# Shaping a nanobody against a VapC family toxin

The target is a VapC family toxin from a type II toxin-antitoxin system of Terriglobia. The site considered here joins a leucine-rich helix near its N terminus with a valine-rich strand at its C terminus, along with neighbouring loops.

Target sequence: MRLLLDTHIVLWWLLGDKQLPLLARKLVSDRGNTIFVSPVSIWEIRLKESLGKLSVPADFELRLNAESFEALPLTAKHAHAAGTLPWHHRDPFDRMLVAQAQVEKLQLLTADGVVGAYGSFVVVC

Starting nanobody (VHH) sequence: EVQLVESGGGLVQTGGSLRLSCTASGSIFRFNSMGWYRQVPGTQYELVAGISRTGLIIYEDSVKGRFTISRDNAKNTLYLQMNSLKPEDTGMYYCAGDDSVTRQESWGQGTQVTVSS

Backbone model:
């Protein structure tokens, strides 16, 4: 599978957080899957850290770079697509991730059931 | 709290079939995802088959084409149909899911599957 991770999945994986759902853990650890991470998720994490809403370990970037994750660059096409999404979800970070997955024909891995309304390409765990 | 109870394990010869059942004490849709896990004594748990709420189904490579996961929503029951069983399939089989409300793992007690030569 070709999977784009939502922000919480990225964070929980890198921190070894037990909130990471069992199926998500299997999907991310499966060598047969290609795992994508968006700079949108990195931006959301760093923004929340700067607001004091998230504690990020000093080696976060090193942990991320040690994974065999593929970077998924953000483009103007993604931004246009995000702007036209139905209003199932209002969080701009999640809307951008949904748009990227749609445009790039990726499956989006999330623990957020509301995001599932965007279609079958959303894998809710 | 939703409890999970497995049944359907037993002793079977190589090439045989078993059907495992996992009945939830409440709505099975409380779990965003569910799966069947197995443990051979002295090893880690491995996912045998999983199903997401949005309909993604995953099988471990060694069981593909032999095992089928399914749900019966009216009965709040998860199934694993196991065909063409091999001695390597022997182990304790657990039903598990991630509760979407509590964000905690729920595990059944397990059911033993033994495949003889």
């Amino acid at each position: 599978m070709r999977l784009l991770l939502d922000t919480h999945i990225v964070l929980w994986w890198l921190l070894g957080d037990k909130q990471l759902p069992l199926l998500a853990r299997k999907l991310v650890s499966d060598r047969g899957n290609t795992i994508f991470v968006s700079p949108v998720s990195i931006w959301e994490i760093r923004l929340k850290e700067s607001l004091g809403k998230l504690s990020v370990p000093a080696d976060f970037e090193l942990r991320l770079n040690a994974e065999s994750f593929e970077a998924l660059p953000l483009t103007a096409k993604h931004a246009h697509a995000a702007g036209t999404l139905p209003w199932h979800h209002r969080d701009p970070f999640d809307r951008m991730l949904v748009a990227q997955a749609q445009v790039e024909k990726l499956q989006l891995l999330t623990a957020d059931g509301v995001v599932g309304a965007y279609g079958s390409f959303v894998v809710v765990c | 709290e939703v409890q999970l109870v497995e049944s359907g394990g037993g002793l079977v010869q190589t090439g045989g079939s078993l059907r495992l059942s996992c009945t939830a004490s409440g709505s099975i849709f409380r779990f965003n995802s569910m799966g069947w896990y197995r443990q051979v004594p002295g090893t880690q748990y491995e996912l045998v088959a999983g199903i997401s709420r949005t309909g993604l189904i995953i099988y471990e490579d060694s069981v593909k084409g032999r095992f089928t996961i399914s749900r019966d929503n009216a009965k709040n029951t998860l199934y694993l149909q196991m065909n063409s069983l091999k001695p390597e399939d022997t182990g304790m089989y657990y039903c598990a899911g991630d509760d979407s409300v509590t964000r905690q793992e729920s595990w059944g007690q397990g059911t033993q599957v033994t495949v003889s030569s």

All structures and outcomes here come from computation, and none is measured in the laboratory. Residues are numbered sequentially along each chain, not by an antibody scheme.

In the starting model, the binder's CDR1 and CDR2 loops meet the strand, where N32 hydrogen-bonds to the backbone of target A111 and C125, and T54 to that of V122. On the helix, target L22 is surrounded by the binder's framework residues Y37 and W107 and its CDR3 residues D98 and E105. Each trial mutates the binder and is compared with the reference, the best design up to that point.

## CDR3 at the edge of the site

What happens with R103H, which replaces a long, charged CDR3 side chain with a compact ring? The result is a predicted gain, and H103 enters the reference. The arginine only grazes target Q19, P21, A111 and C125, whereas the histidine rests against W12 and Q19. A ring probably fits beside the tryptophan better than a flexible chain does.

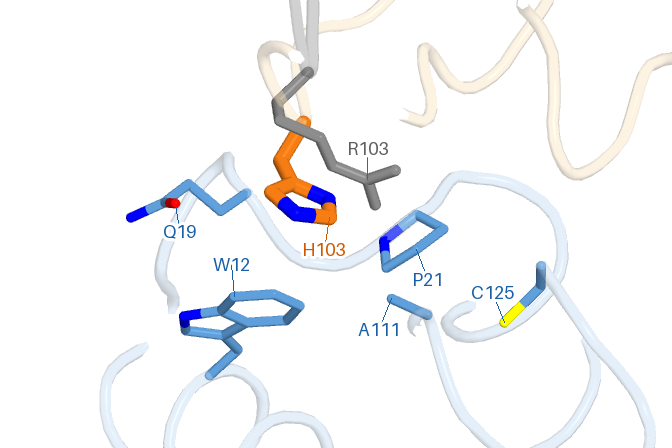
R103H beside target W12, Q19 and P21, with the old side chain in gray, the new one in orange and target residues in blue. Only one of the repeated predictions is pictured each time, with dashes for its possible hydrogen bonds; the text counts only contacts that most of the models share.

## CDR2 and CDR3 across the strand and helix

How does S52D, an added negative charge in CDR2, fare? It brings a large predicted loss. The serine lies just within reach of target L23, V123 and V124, and with aspartate the binder cannot be placed reliably. A carboxylate among these nonpolar side chains would likely give up water without finding a charged partner.

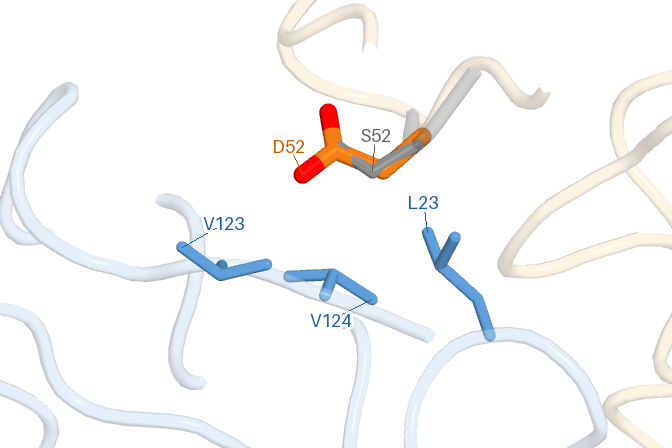
S52D laid onto the reference pose, near target L23, V123 and V124.

What comes of trimming side chains in both loops with S52G+R53A+D98G? A large loss is predicted. In the reference, binder R53 leans on target V124, while D98 sits against P21 and L22 and hydrogen-bonds to the L22 backbone. The variant has no dependable binding position. Missing contacts and looser, glycine-rich loops could both contribute, and no single mutation can be blamed.

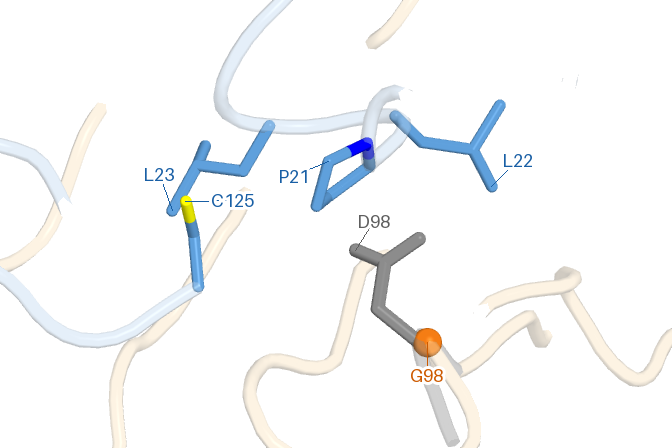
D98G overlaid on the reference pose, with target P21, L22, L23 and C125.

And if side chains grow instead, as in S52T+R53Y+E105Y? This too gives a large predicted loss, with no trustworthy model of the complex. Binder E105, which touches target L22 and forms a salt bridge with R25, becomes a neutral ring, while CDR2 gains bulk beside the strand. Crowding is plausible, though the trial cannot say where.

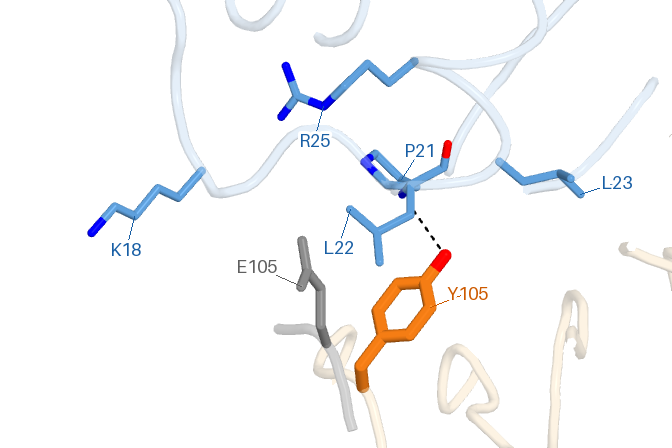
E105Y with target K18, P21, L22, L23 and R25.

What does I58L do, shifting the branch point of a CDR2 side chain? The prediction is essentially unchanged, and the reference keeps I58. Both residues lie against target L23 and L27, so this patch of helix appears to accept either shape at the same size and hydrophobicity.

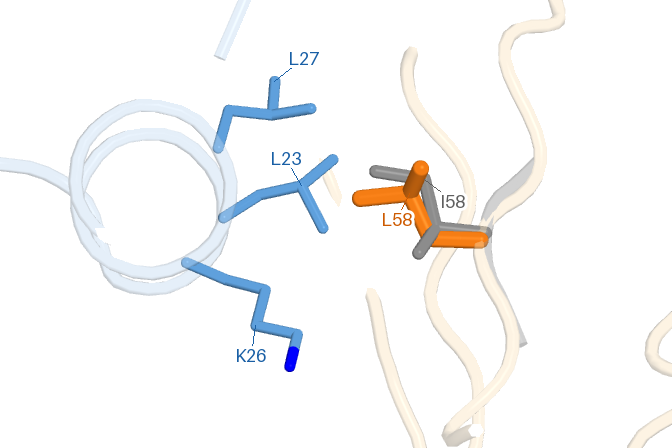
I58L facing target L23, K26 and L27.

How does the design respond to I51N+D98E+E105D, which makes one CDR2 residue polar and swaps the lengths of two CDR3 acids? It suffers a large predicted loss. The binder shifts, so E98 and D105 meet target R63 instead of the L22 region, and position 51 skims L62 instead of L23. Binder N32 also loses its hydrogen bonds to target A111 and C125. Keeping the same charges does not guarantee the same placement.

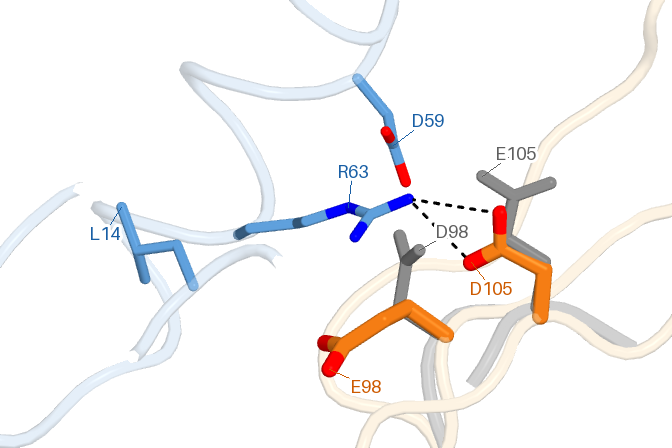
D98E+E105D near target L14, D59 and R63, with the earlier binder laid onto the variant's pose.

What if I58A cuts that CDR2 side chain down to a methyl group? The predicted loss is large, and the binder's placement becomes uncertain. Alanine is probably too short to cover target L23 and L27 as isoleucine and leucine do.

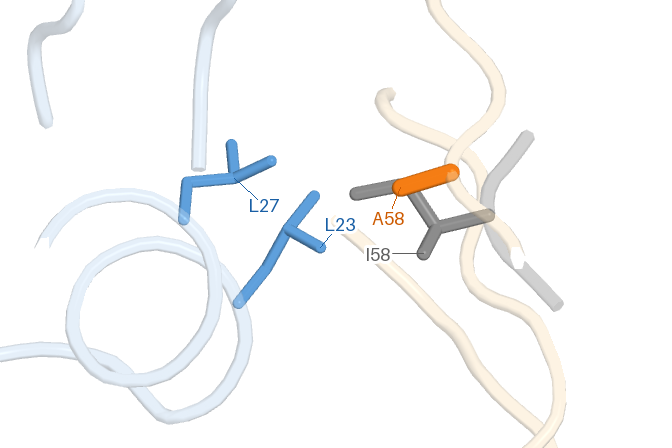
I58A beside target L23 and L27.

What does E105D do on its own in CDR3? It produces a large predicted loss. The glutamate reaches target L22 and R25, but the aspartate pairs with R63 in a different binding arrangement. Removing one methylene is thus enough to move the modelled binder, perhaps because a shorter acid holds its charge too close to the leucine.

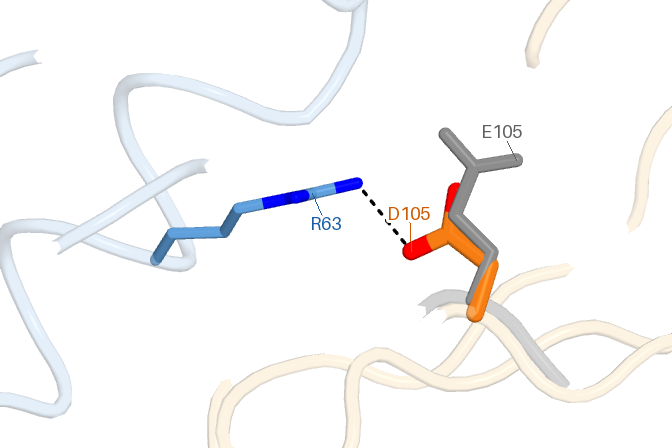
E105D and target R63, with the earlier binder superposed on the variant's pose.

## CDR2 packing and the residues around target L22

Where does reshaping CDR2 with T54L+L56Y+I58V lead? It leads to a large predicted loss, without a reliable pose. In the reference, binder T54 hydrogen-bonds to the backbone of target V122 and V124, and L56 nestles among M1, L27 and V123. Leucine lacks threonine's hydroxyl, tyrosine brings one to a nonpolar patch, and valine has less reach toward the helix than isoleucine. Any of these could matter.

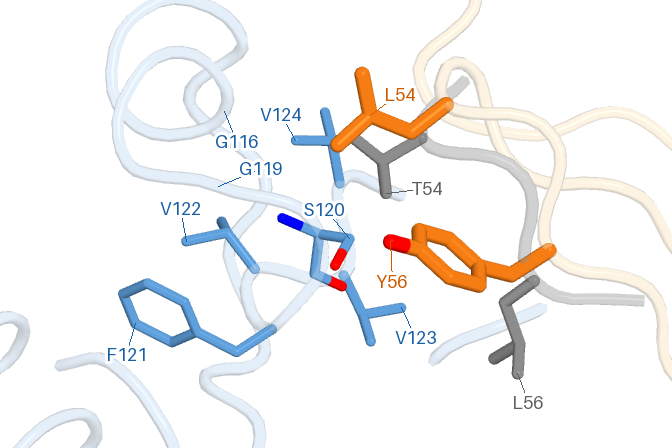
T54L+L56Y laid onto the reference pose, with target G116, V122, V123 and V124.

What is the effect of I58Y+A96T+E105S, spanning CDR2 and CDR3? Together they give a predicted gain, and all three join the reference. Binder Y58 lies against target K26 in place of L23 and L27, and T96 makes fuller contact with L22 than alanine does. S105 still touches L22 but gives up the salt bridge to R25, which is therefore dispensable in this combination. The credit cannot be divided among the mutations.

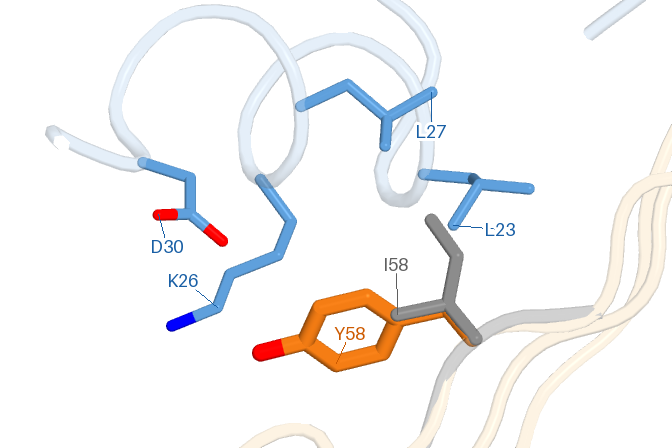
I58Y with target L23, K26, L27 and D30.

How does T96K, a long cation at the base of CDR3, compare? The model predicts a large loss and finds no convincing placement. Threonine sits directly against target L22, where lysine may be both too long and too costly to shield from water.

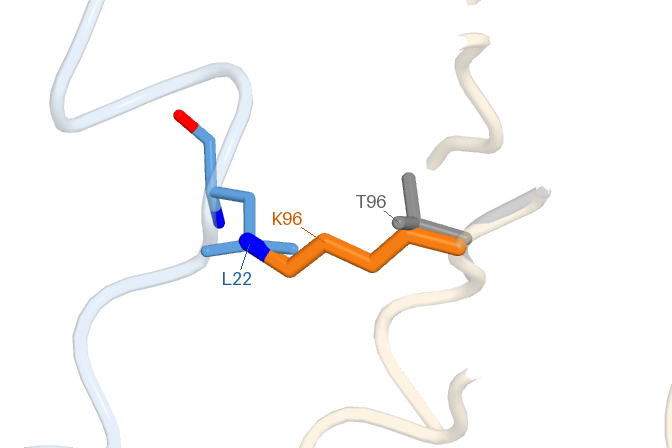
T96K overlaid on the reference pose, next to target L22.

What follows from the more hydrophobic set S52I+D98L+S105T? A large predicted loss follows, and the pose is unresolved. Binder D98 now hydrogen-bonds to the backbone of target L22 and L23, which a leucine side chain cannot do. Aspartate suits the start of a helix, where backbone NH groups are exposed, although the added branching at binder positions 52 and 105 may also be responsible.

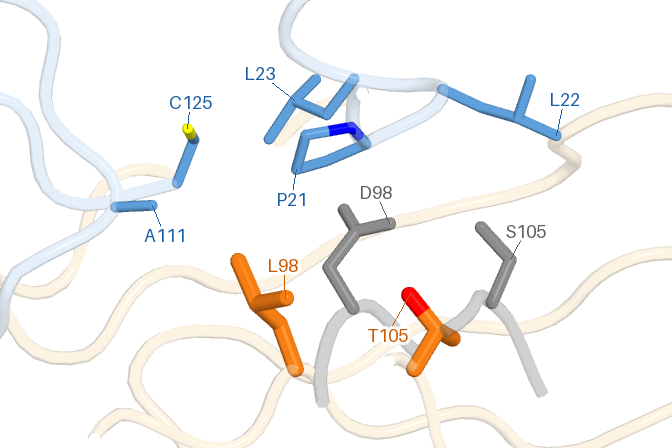
D98L+S105T among target P21, L22, L23, A111 and C125.

## The CDR2 face

What about R53T, which shortens a CDR2 side chain and removes its charge? It comes out as a predicted loss. In this reference the arginine only brushes target V124, and the threonine does the same, so the contacts do not explain the difference.

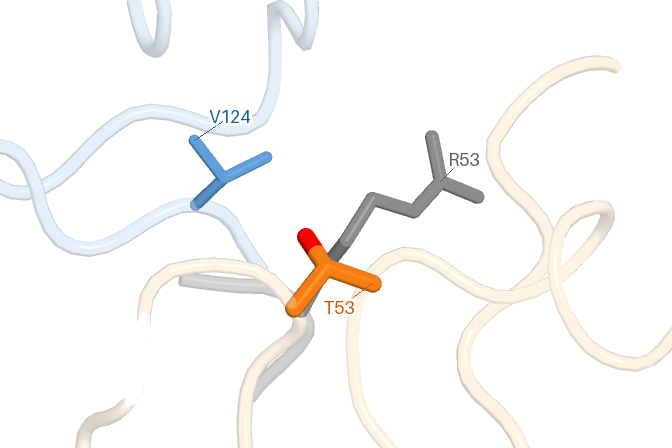
R53T beside target V124.

How does exchanging a ring for an acid with Y58E play out? A loss is predicted. The tyrosine's contact with target K26 gives way to one with L27, and the new carboxylate lies near target D30. Repulsion between the two acids is a likely cost, and the nearby lysine supplies no salt bridge in the model.

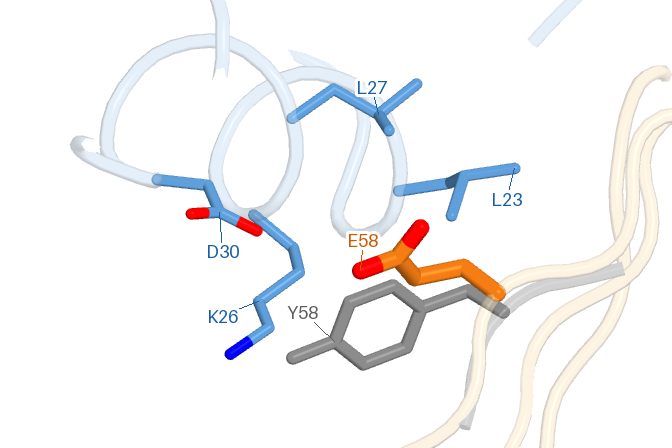
Y58E near target L23, K26, L27 and D30.

What does S52A+L56F+S105G make of one larger side chain and two smaller ones? The prediction stays about level, so the reference is kept. Binder F56 adds target L23 to the leucine's contacts with M1, L27 and V123, while A52 remains as loosely engaged as the serine. G105 nearly lets go of target L22, and binder T54 loses its hydrogen bond to V124. Opposing effects may be cancelling.

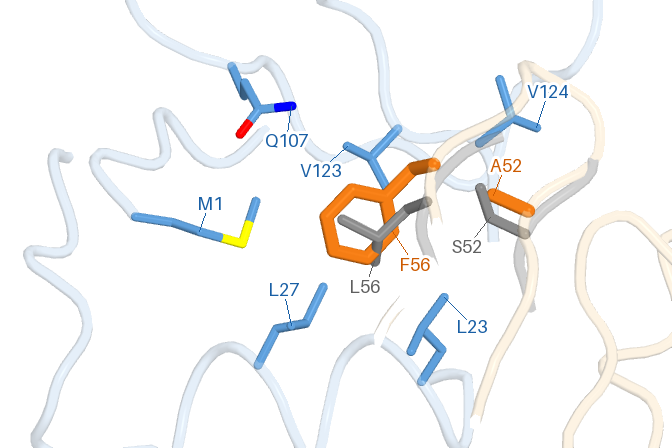
S52A+L56F with target M1, L23, L27, V123 and V124.

What happens when Y58G removes a side chain altogether? There is a large predicted loss, and no pose can be trusted. Glycine has nothing to lay against target K26 and may also loosen the backbone. As with alanine earlier, the result suggests that this position needs enough bulk to reach the helix.

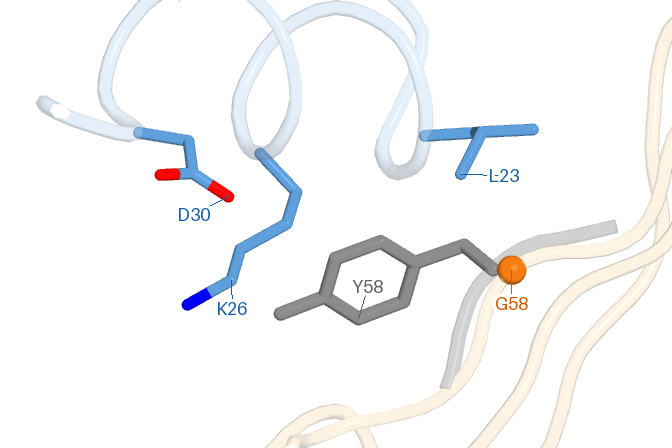
Y58G laid onto the reference pose, facing target L23, K26 and D30.

How does L56F behave alone? It yields a predicted gain and is carried forward. The phenylalanine meets the same target residues as the leucine, M1, L27 and V123, and may fill the space between them better. The hydrogen bond to the backbone of target V124 also passes from binder T54 to S52. The earlier level result therefore suggests that S52A, S105G or both offset the ring's benefit.

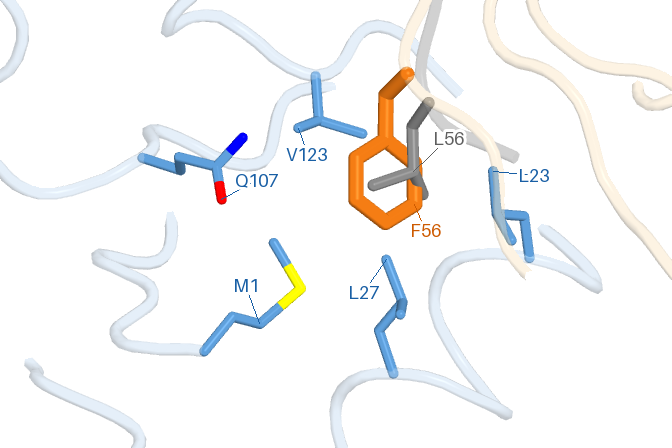
L56F among target M1, L23, L27, Q107 and V123.

## CDR3 at the start of the helix

What does D98W, a broad aromatic in place of a short acid, bring? It brings a large predicted loss. The tryptophan touches target W12, P21 and A111 and hydrogen-bonds to the Q19 backbone, but the aspartate's bonds to L22 and L23 disappear. Binder N32 and S52 also lose their bonds to target C125 and V124, respectively. The new contacts seem a poor trade for those at both helix and strand.

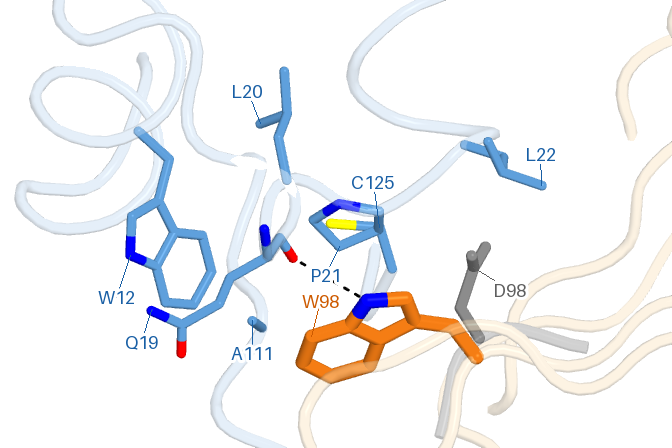
D98W with target W12, Q19, P21, L22 and A111.

## The interface as a whole

The best design carries L56F+I58Y+A96T+R103H+E105S. It shows a large predicted gain over the start, and its interface is modelled with confidence.

Final sequence: EVQLVESGGGLVQTGGSLRLSCTASGSIFRFNSMGWYRQVPGTQYELVAGISRTGFIYYEDSVKGRFTISRDNAKNTLYLQMNSLKPEDTGMYYCTGDDSVTHQSSWGQGTQVTVSS

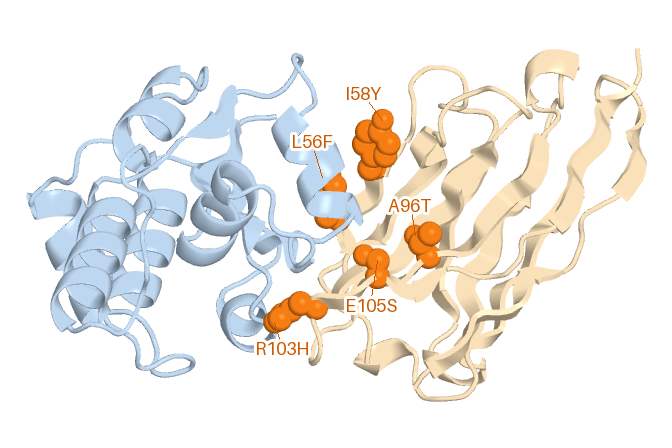
The final complex, with the target in pale blue, the binder in pale orange and side chains that differ from the start as orange spheres.

The predictions favor a binder that hydrogen-bonds to exposed target backbone through short polar residues. Binder D98 serves the start of the helix at L22 and L23, while N32, S52 and T54 serve the C-terminal strand and adjoining loops. Every trial that replaces D98 is a large predicted loss, although only tryptophan is tested alone.

Around these bonds, the predictions favor rings: F56 against target M1, L27 and V123, and H103 against W12 and Q19. Binder position 58 calls for a sizeable uncharged side chain, such as isoleucine, leucine or tyrosine. Target L22 is best enclosed by binder Y37 and W107 with the small, neutral T96 and S105, a pair whose gain is seen only together with Y58.

They disfavor aspartate at binder positions 52 and 105, lysine at 96, tryptophan at 98, threonine in place of R53, and an acidic or tiny residue at 58. Added bulk appears to help predicted binding where it leaves the binder hydrogen-bonded to both the helix and the strand.